Nanobody designs against a Novosphingobium McjB domain protein

The starting design was a nanobody (VHH) set against the microcin J25-processing protein McjB C-terminal domain-containing protein from Novosphingobium. All structures and outcomes here were computed, and none was measured. Numbering is sequential along each chain, with no antibody scheme.

Target: MALLSRSNADFEPLERHYKTGLLVQSAGIEVPQTCGENNDGVHEVAPVSGNWRQALAFGAAFLKSRRDLKRRTARELLDRRPESLALPTKSVLPREVAARINGTIAQAALIFGTFDRCLPKALALSRLVLAHGYQPTIVFGVTGRPFSAHCWTRVGNVLLAESESRIRNYTPILAT

Starting nanobody: EVQLVESGGGLVQAGGSLRLSCVASGITLDDSIRAWYRQPPGNERDWVATIDDSTTYYADSVKGRFTVSRDNAKNTLYLQMNSLEPEDTATYYCWDSLYPIWGQGTLVTVSS

Modelled complex:
């Protein structure tokens, strides 16, 4: 796979860790032919007022994830996420909950600045979503020529802190 | 062996209070998320409240009435339930993210 032979500024923390971990396995061995992930039917939800205490917790988790990615591979950090059972809860993220989560992230951005590193953002958001009792999915996508890589978080068909237009041009290669 | 054991359930009248406990044994709780779920009779298990480090999260239906907390010295998760309503009648389950593991549940019945 060409992923191992390229660098991508959008994946700067991922690139440093992918050389020893996730992308090597995905590019050569681990990318399943049966990856059913696609971008059809996913949608974004406009934010409403969130929760300031949770916004502080999210920002702290983002900074911790950025720091950890200087020392560990993306694979190591993804493997450290709580392994979920199929949670016996409703399969659909309610719109109002998604809106409040998005609002919490917007409030965090007022304090911590823009969350422009997609993997630390996805790791922090994964924890926030799990704390709300829902199952997050982190999706990794790529474009060809020039190579670009991005990741985003969804619950079911709901995108969190991510725009439909941004992900439209990426081909999903892994959902975890 | 890793186990979560809930206790403190029972019959209570509407408007009353109850405190549930969940004792963890055989587990190191570094970096885990702990939560309460409930399963009303004939229904699916629903999320109630979560504690992650010192940050708490609540379902809208219990916000302001329920408080989740933990005592690390006793390795115990608590759910303080105030202003109970008949709709709170359910089996309450403790959950830990790292194994992940469920307790066996404790029944709460709220009479009108």

The binder's CDR1 and CDR2 lay along a target helix bearing Arg127, Leu128, Leu130, Ala131 and His132, with CDR2 also reaching Gln54 on another helix. CDR3 rested against the target's Pro82, Glu83, Leu85 and Leu87. The framework met target Pro88, His132 and Gly133, and placed both Asp60 and Lys63 near target Arg100. Each round of edits was made to the nanobody's best version so far, the incumbent.

Design 1. The Leu98Asp/Pro100Asn variant was expected to bind more strongly than the starting design, and became the incumbent. CDR3 position 98 had no steady contact before or after, while Asn100 kept the proline's contact with target Leu85 but lost Glu83. The contacts did not explain the gain, though replacing an unengaged leucine with a charged residue may have suited an exposed loop.

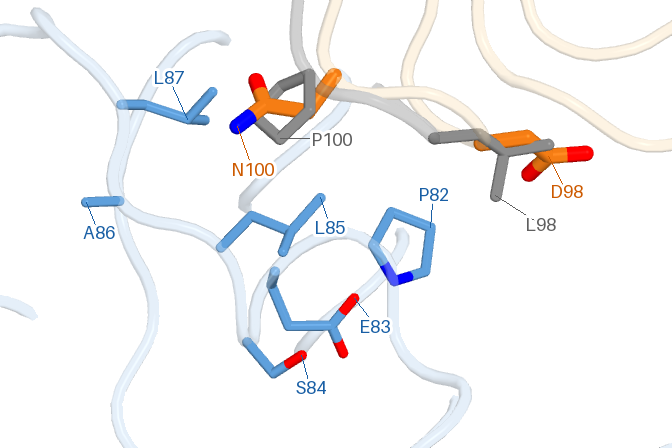
Pro100Asn and Leu98Asp near target Pro82 to Leu87, with old side chains gray, new ones orange and target residues blue. Throughout, dashed lines are the polar contacts of just the one model drawn; a bond that most other predictions lack is treated as absent in the text.

Design 2. According to the model, Ile33Tyr/Thr50Asn/Asp98Ser likely weakened binding greatly, and no reliable pose emerged. Ile33 in CDR1 had lain against target Arg127 and Leu130, while Thr50 in CDR2 had touched target Ala131 and hydrogen-bonded to its backbone. Larger side chains may have fitted poorly so close to the helix, but no edit was isolated.

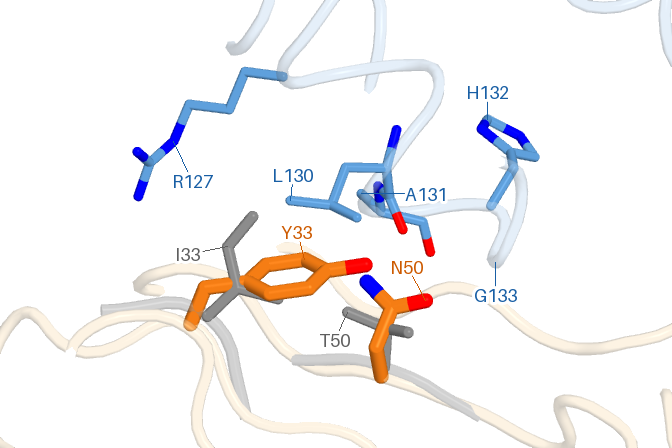
Ile33Tyr and Thr50Asn, overlaid on the earlier pose, near target Arg127, Leu130 and Ala131.

Design 3. For Ser32Thr/Ile33Ala/Ser97Lys/Asn100Ala, predicted affinity fell far below the incumbent's, and the binder's placement became uncertain. Ser32 had only grazed target Arg127, while Ile33, Ser97 and Asn100 had met target Arg127/Leu130, Pro82 and Leu85, respectively. Alanine at 33 offered less hydrophobic surface, and a charged lysine was plausibly a poor neighbor for the proline ring.

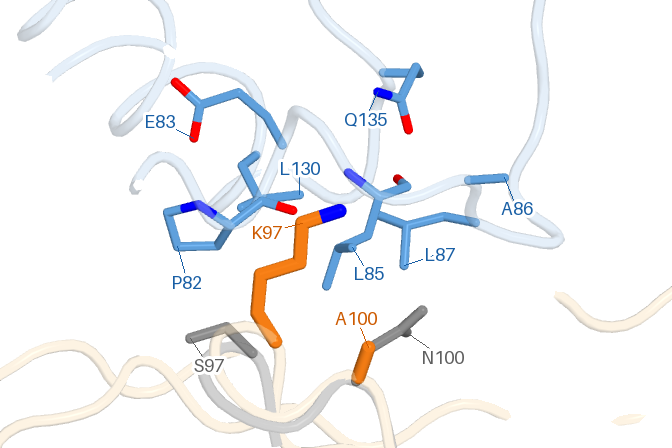
Ser97Lys and Asn100Ala, overlaid on the earlier pose, near target Pro82, Leu85 and Leu87.

Design 4. Asp31Thr/Tyr57Arg was predicted to reduce affinity sharply relative to the incumbent, leaving no trustworthy pose. The backbone of binder Asp31 had hydrogen-bonded to target Arg127, and the ring of Tyr57 in CDR2 had spanned target Gln54, Leu128, Ala131 and His132. A flexible, charged arginine probably suited that partly hydrophobic patch poorly.

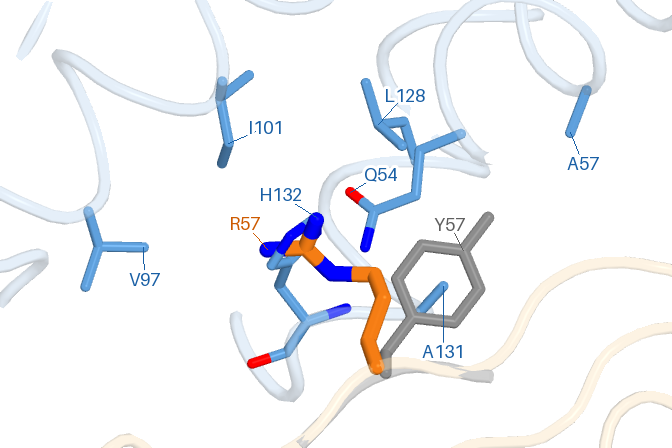
Tyr57Arg, overlaid on the earlier pose, near target Gln54, Leu128, Ala131 and His132.

Design 5. In the modelled complex, Asp52Asn/Thr55Ser/Asn100Gln was a strongly affinity-reducing change, with no settled binding position. Asn52 lacked the charge for Asp52's salt bridge to target Arg127, and Ser55 lacked the methyl group of a threonine that had touched target Gln54 and Ala57. Both edits may have removed contact without supplying a substitute. Gln100 lengthened the residue beside target Leu85, to unknown effect.

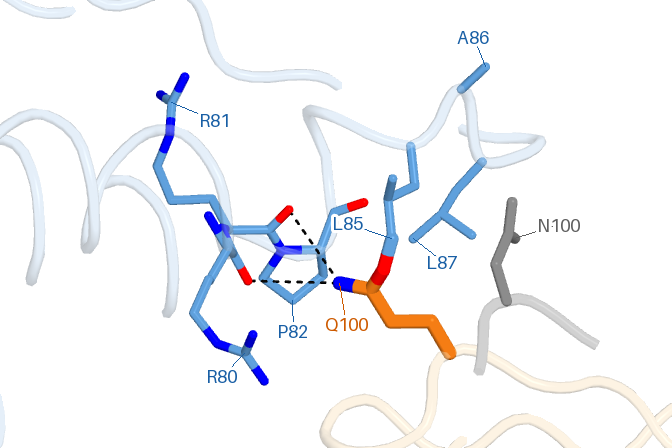
Asn100Gln near target Pro82, Leu85 and Leu87.

Design 6. The Asp31Leu/Ser32Asn/Thr50Lys/Tyr57Trp variant was expected to bind far more weakly than the incumbent, and could not be placed reliably. It altered both CDR1 residues beside target Arg127 and put a long cation where Thr50 had bonded to the target's Ala131 backbone. Tryptophan kept position 57 aromatic but may have been too bulky, although the other edits obscured its role.

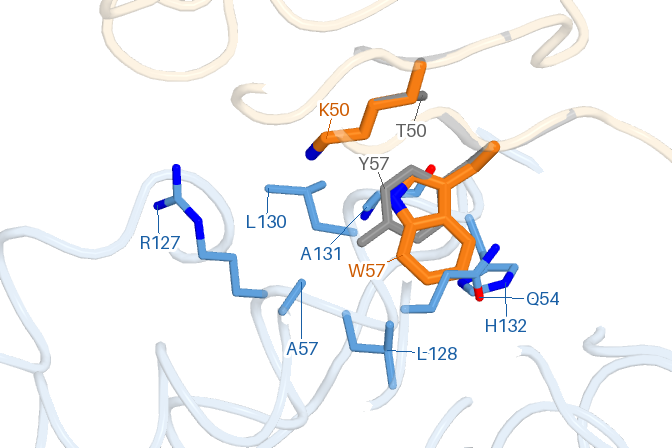
Tyr57Trp and Thr50Lys, overlaid on the earlier pose, near target Gln54, Leu128, Ala131 and His132.

Design 7. By the model's account, Asp52Glu/Tyr57Met likely diminished binding severely, and the pose was unresolved. Glutamate kept the charge that had paired with target Arg127 but carried it farther out. Methionine was hydrophobic but lacked the flat face that tyrosine had presented to target Leu128 and His132. Shape may have mattered at either position.

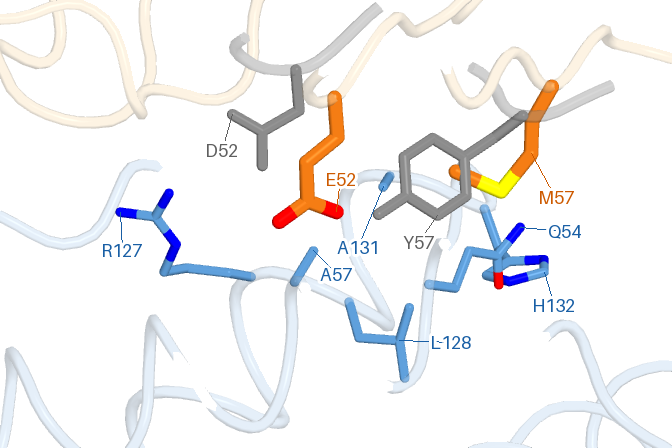
Tyr57Met and Asp52Glu near target Gln54, Arg127, Leu128 and His132.

Design 8. With Thr55Arg/Ser97Asn, computed affinity dropped far below the incumbent's, and no dependable pose remained. Thr55 had sat against target Gln54 and Ala57, so an arginine there may have been crowded, or repelled by nearby target Arg53. Asn97 brought a larger polar group to the position facing target Pro82, a nonpolar partner.

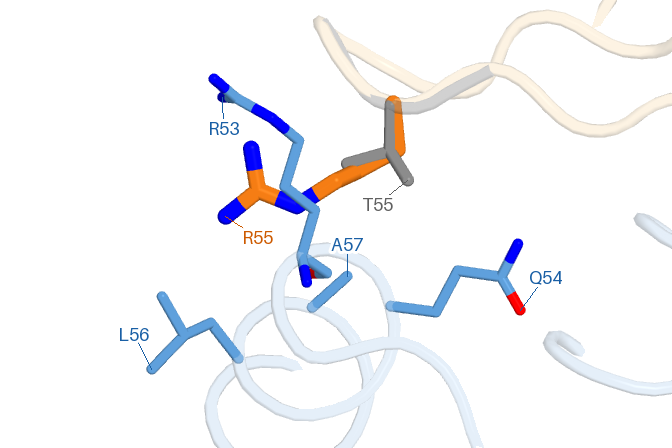
Thr55Arg, overlaid on the earlier pose, near target Arg53, Gln54 and Ala57.

Design 9. Asp31Glu/Tyr57Ser was predicted to lower affinity greatly against the incumbent, with the binder's position left in doubt. Glu31 conserved the charge beside target Arg127, whereas Ser57 removed the ring that had covered target Leu128, Ala131 and His132. The missing ring seemed the likelier cause, though it was not tested alone.

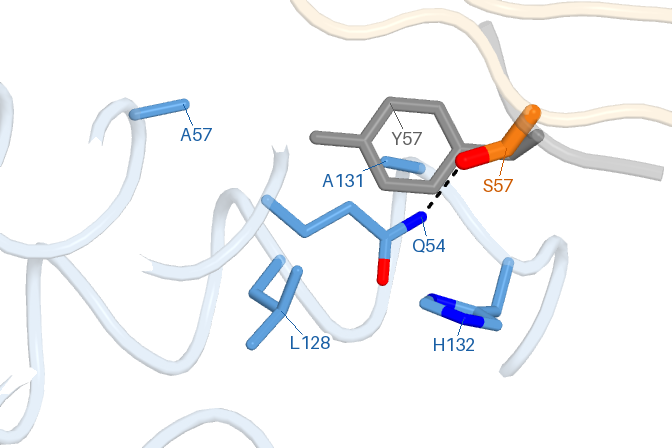
Tyr57Ser near target Gln54, Leu128, Ala131 and His132.

Design 10. Asp52Trp/Thr55Val/Tyr57Phe/Tyr99Asn was modelled as an affinity-enhancing change, and all four edits were carried forward. Trp52 gave up the salt bridge and instead lay against target Ala57, Ala61, Arg127 and Leu128, bridging the helices. Phe57 kept the tyrosine's partners, suggesting that the hydroxyl was dispensable. Val55 touched target Arg53 and Gln54 rather than Gln54 and Ala57, and position 99 stayed unengaged. Binder Tyr37 also reached target Pro88. Broader hydrophobic contact plausibly outweighed the lost charge pair, but the credit belonged to the set.

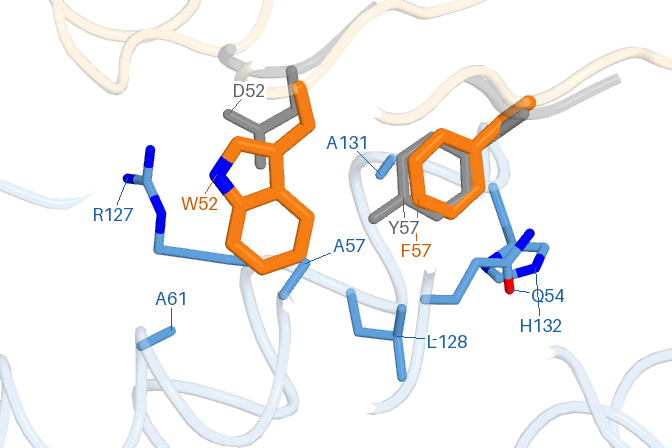
Tyr57Phe and Asp52Trp near target Ala57, Ala61, Arg127, Leu128 and His132.

Design 11. The Asp53Leu/Thr56Pro/Ser97Val variant was expected to bind more strongly than the incumbent, and replaced it. In CDR2, Leu53 reached target Ala57 where the aspartate had made no steady contact, and Pro56 rested against target Arg53 where the threonine had merely brushed Gln54. Val97 turned a marginal contact with target Pro82 into a steady one. Binder Trp52 added target Ala131, and Trp95 traded target Pro82 for Pro88 and Thr89, while binder Tyr37 and Arg45 left Pro88. Together, the nonpolar side chains probably improved the fit.

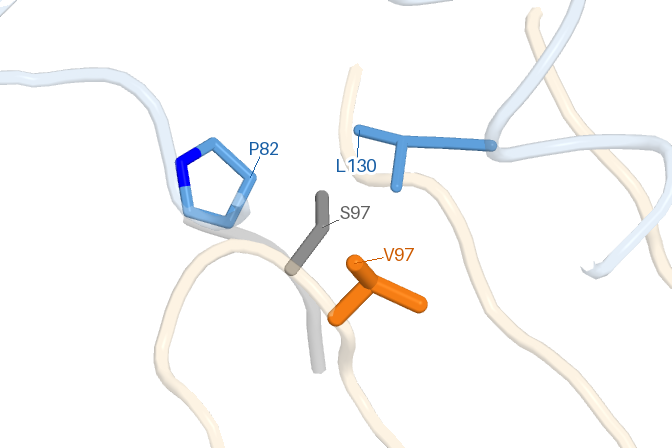
Ser97Val near target Pro82 and Leu130.

Design 12. In the model, Trp52Glu/Phe57Ala likely weakened binding drastically, and no credible pose was found. It removed both CDR2 rings, which together had covered target Gln54, Ala57, Ala61, Arg127, Leu128, Ala131 and His132. Any pairing of glutamate with Arg127 apparently could not replace that surface.

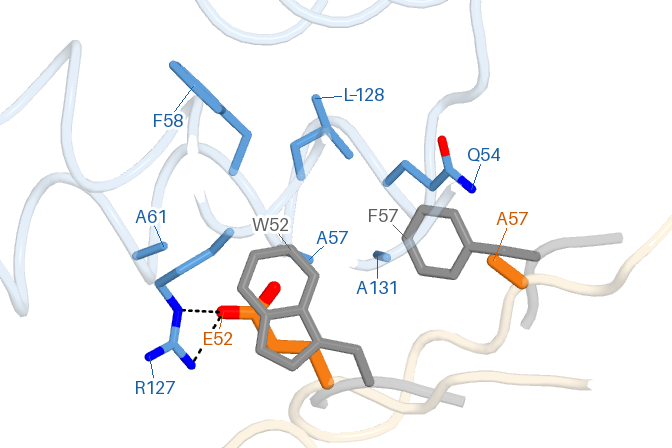
Trp52Glu and Phe57Ala near target Gln54, Ala57, Ala61, Arg127 and Leu128.

Design 13. For Asp31Gly/Phe57Leu, predicted affinity was much diminished versus the incumbent. Gly31 lost the backbone hydrogen bond and only skimmed target Arg127, perhaps because glycine loosened the loop. Leu57 kept target Gln54, Ala131 and His132 but no longer reached Leu128. Binder Trp95 also lost target Thr89.

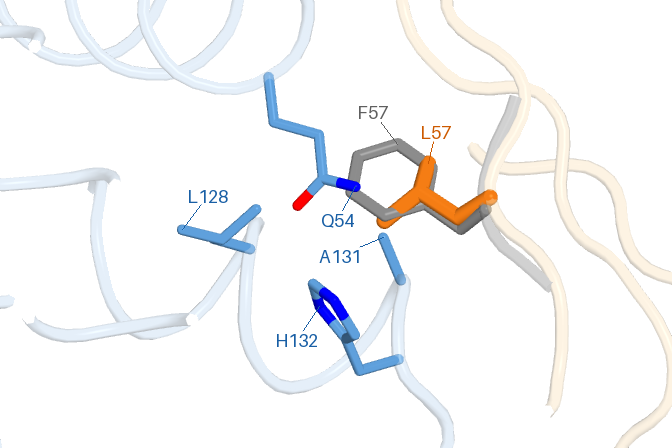
Phe57Leu near target Gln54, Leu128, Ala131 and His132.

Design 14. Phe57Met/Trp95Phe was predicted to reduce affinity steeply compared with the incumbent. Like leucine, Met57 missed target Leu128, suggesting that a ring was needed to span this patch. The smaller Phe95 in CDR3 kept target Leu87 but lost Pro88 and Thr89. A new contact between binder Ile33 and target Ala131 did not appear to compensate.

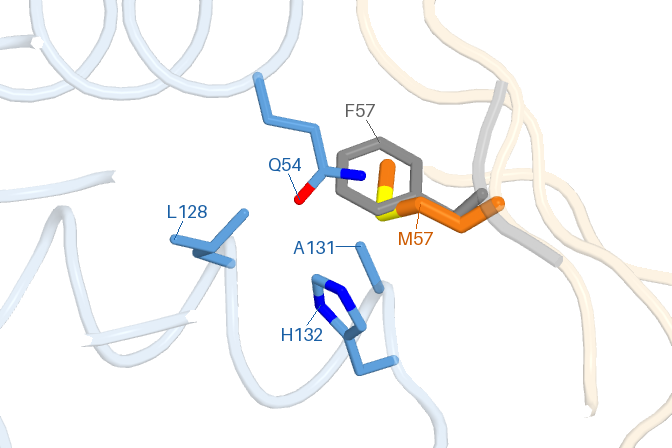
Phe57Met near target Gln54, Leu128, Ala131 and His132.

Design 15. In the computed complex, Ile33Glu/Ser54Thr was an affinity-reducing change. Glu33 replaced isoleucine's packing against target Arg127 with a salt bridge and touched Ala131, while Thr54 kept the serine's backbone hydrogen bond to target Arg53. Binder Tyr37 regained target Pro88, but Asp31 lost its bond to Arg127, and Trp95 lost target Pro88 and Thr89. The new charge pair may have come at the expense of existing contacts.

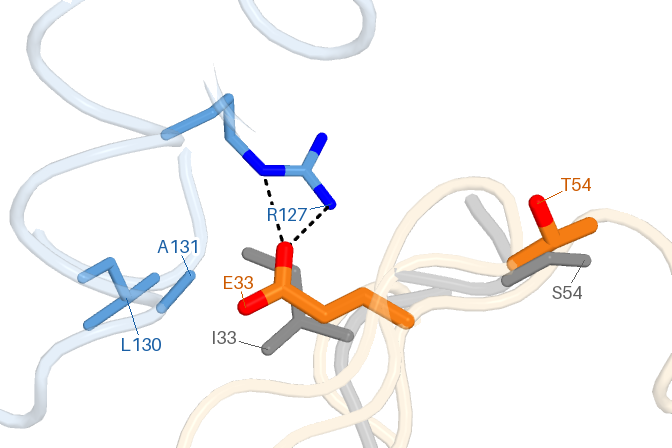
Ile33Glu and Ser54Thr, with target Arg127, Leu130 and Ala131.

Design 16. The Ile33Leu/Leu53Ile/Val55Ile variant was expected to bind more weakly than the incumbent. Leu33 added target Leu130 and Ala131 to its Arg127 contact, Ile53 still met target Ala57, and Ile55 still met target Arg53 and Gln54. Binder Tyr37 gained target Pro88. These contacts did not account for the decline.

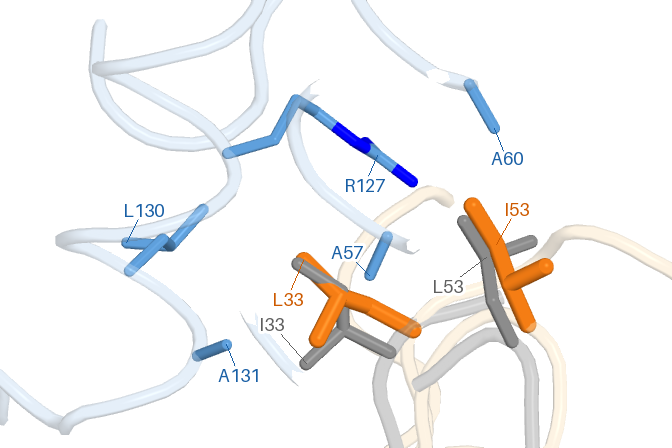
Ile33Leu and Leu53Ile near target Ala57, Arg127, Leu130 and Ala131.

Design 11 was the best overall, combining its edits with those of designs 1 and 10, and was predicted to bind far better than the start. Its confidently modelled interface also included salt bridges from binder Asp98 to target Arg127 and from binder Asp46 to target Lys90.

Final nanobody: EVQLVESGGGLVQAGGSLRLSCVASGITLDDSIRAWYRQPPGNERDWVATIWLSVPFYADSVKGRFTVSRDNAKNTLYLQMNSLEPEDTATYYCWDVDNNIWGQGTLVTVSS

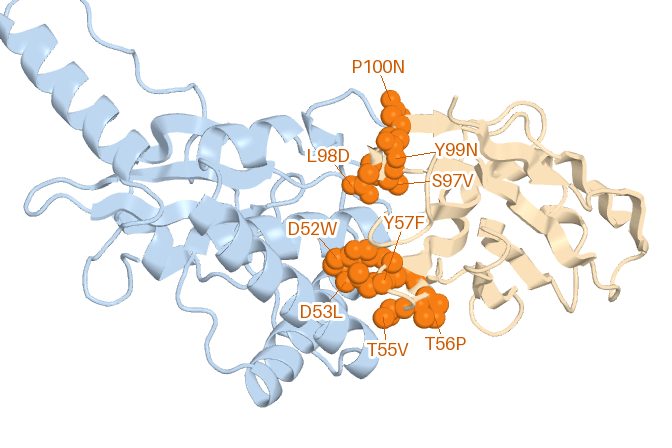
The final complex, with the target pale blue, the binder pale orange and side chains that differ from the start as orange spheres.

The predictions favored an aromatic CDR2 core across the target's helices: Trp52 over target Ala57, Ala61, Arg127, Leu128 and Ala131, and phenylalanine or tyrosine at binder position 57 over target Gln54, Leu128, Ala131 and His132. Around it they favored nonpolar Leu53, Val55 and Pro56 against the helix bearing target Arg53. In CDR3, they favored Val97 at target Pro82 and the large ring of Trp95 along target Leu87 to Thr89. Binder Asp31 and Ile33, at target Arg127, and Thr50, bonded to the target's Ala131 backbone, were best left alone.

The predictions disfavored nonaromatic residues or tryptophan at binder position 57, a smaller ring at 95, long cations at 50, 55 or 97, and glutamate in place of Ile33 or Trp52. Every edit was tested in combination, so these preferences remained inferences.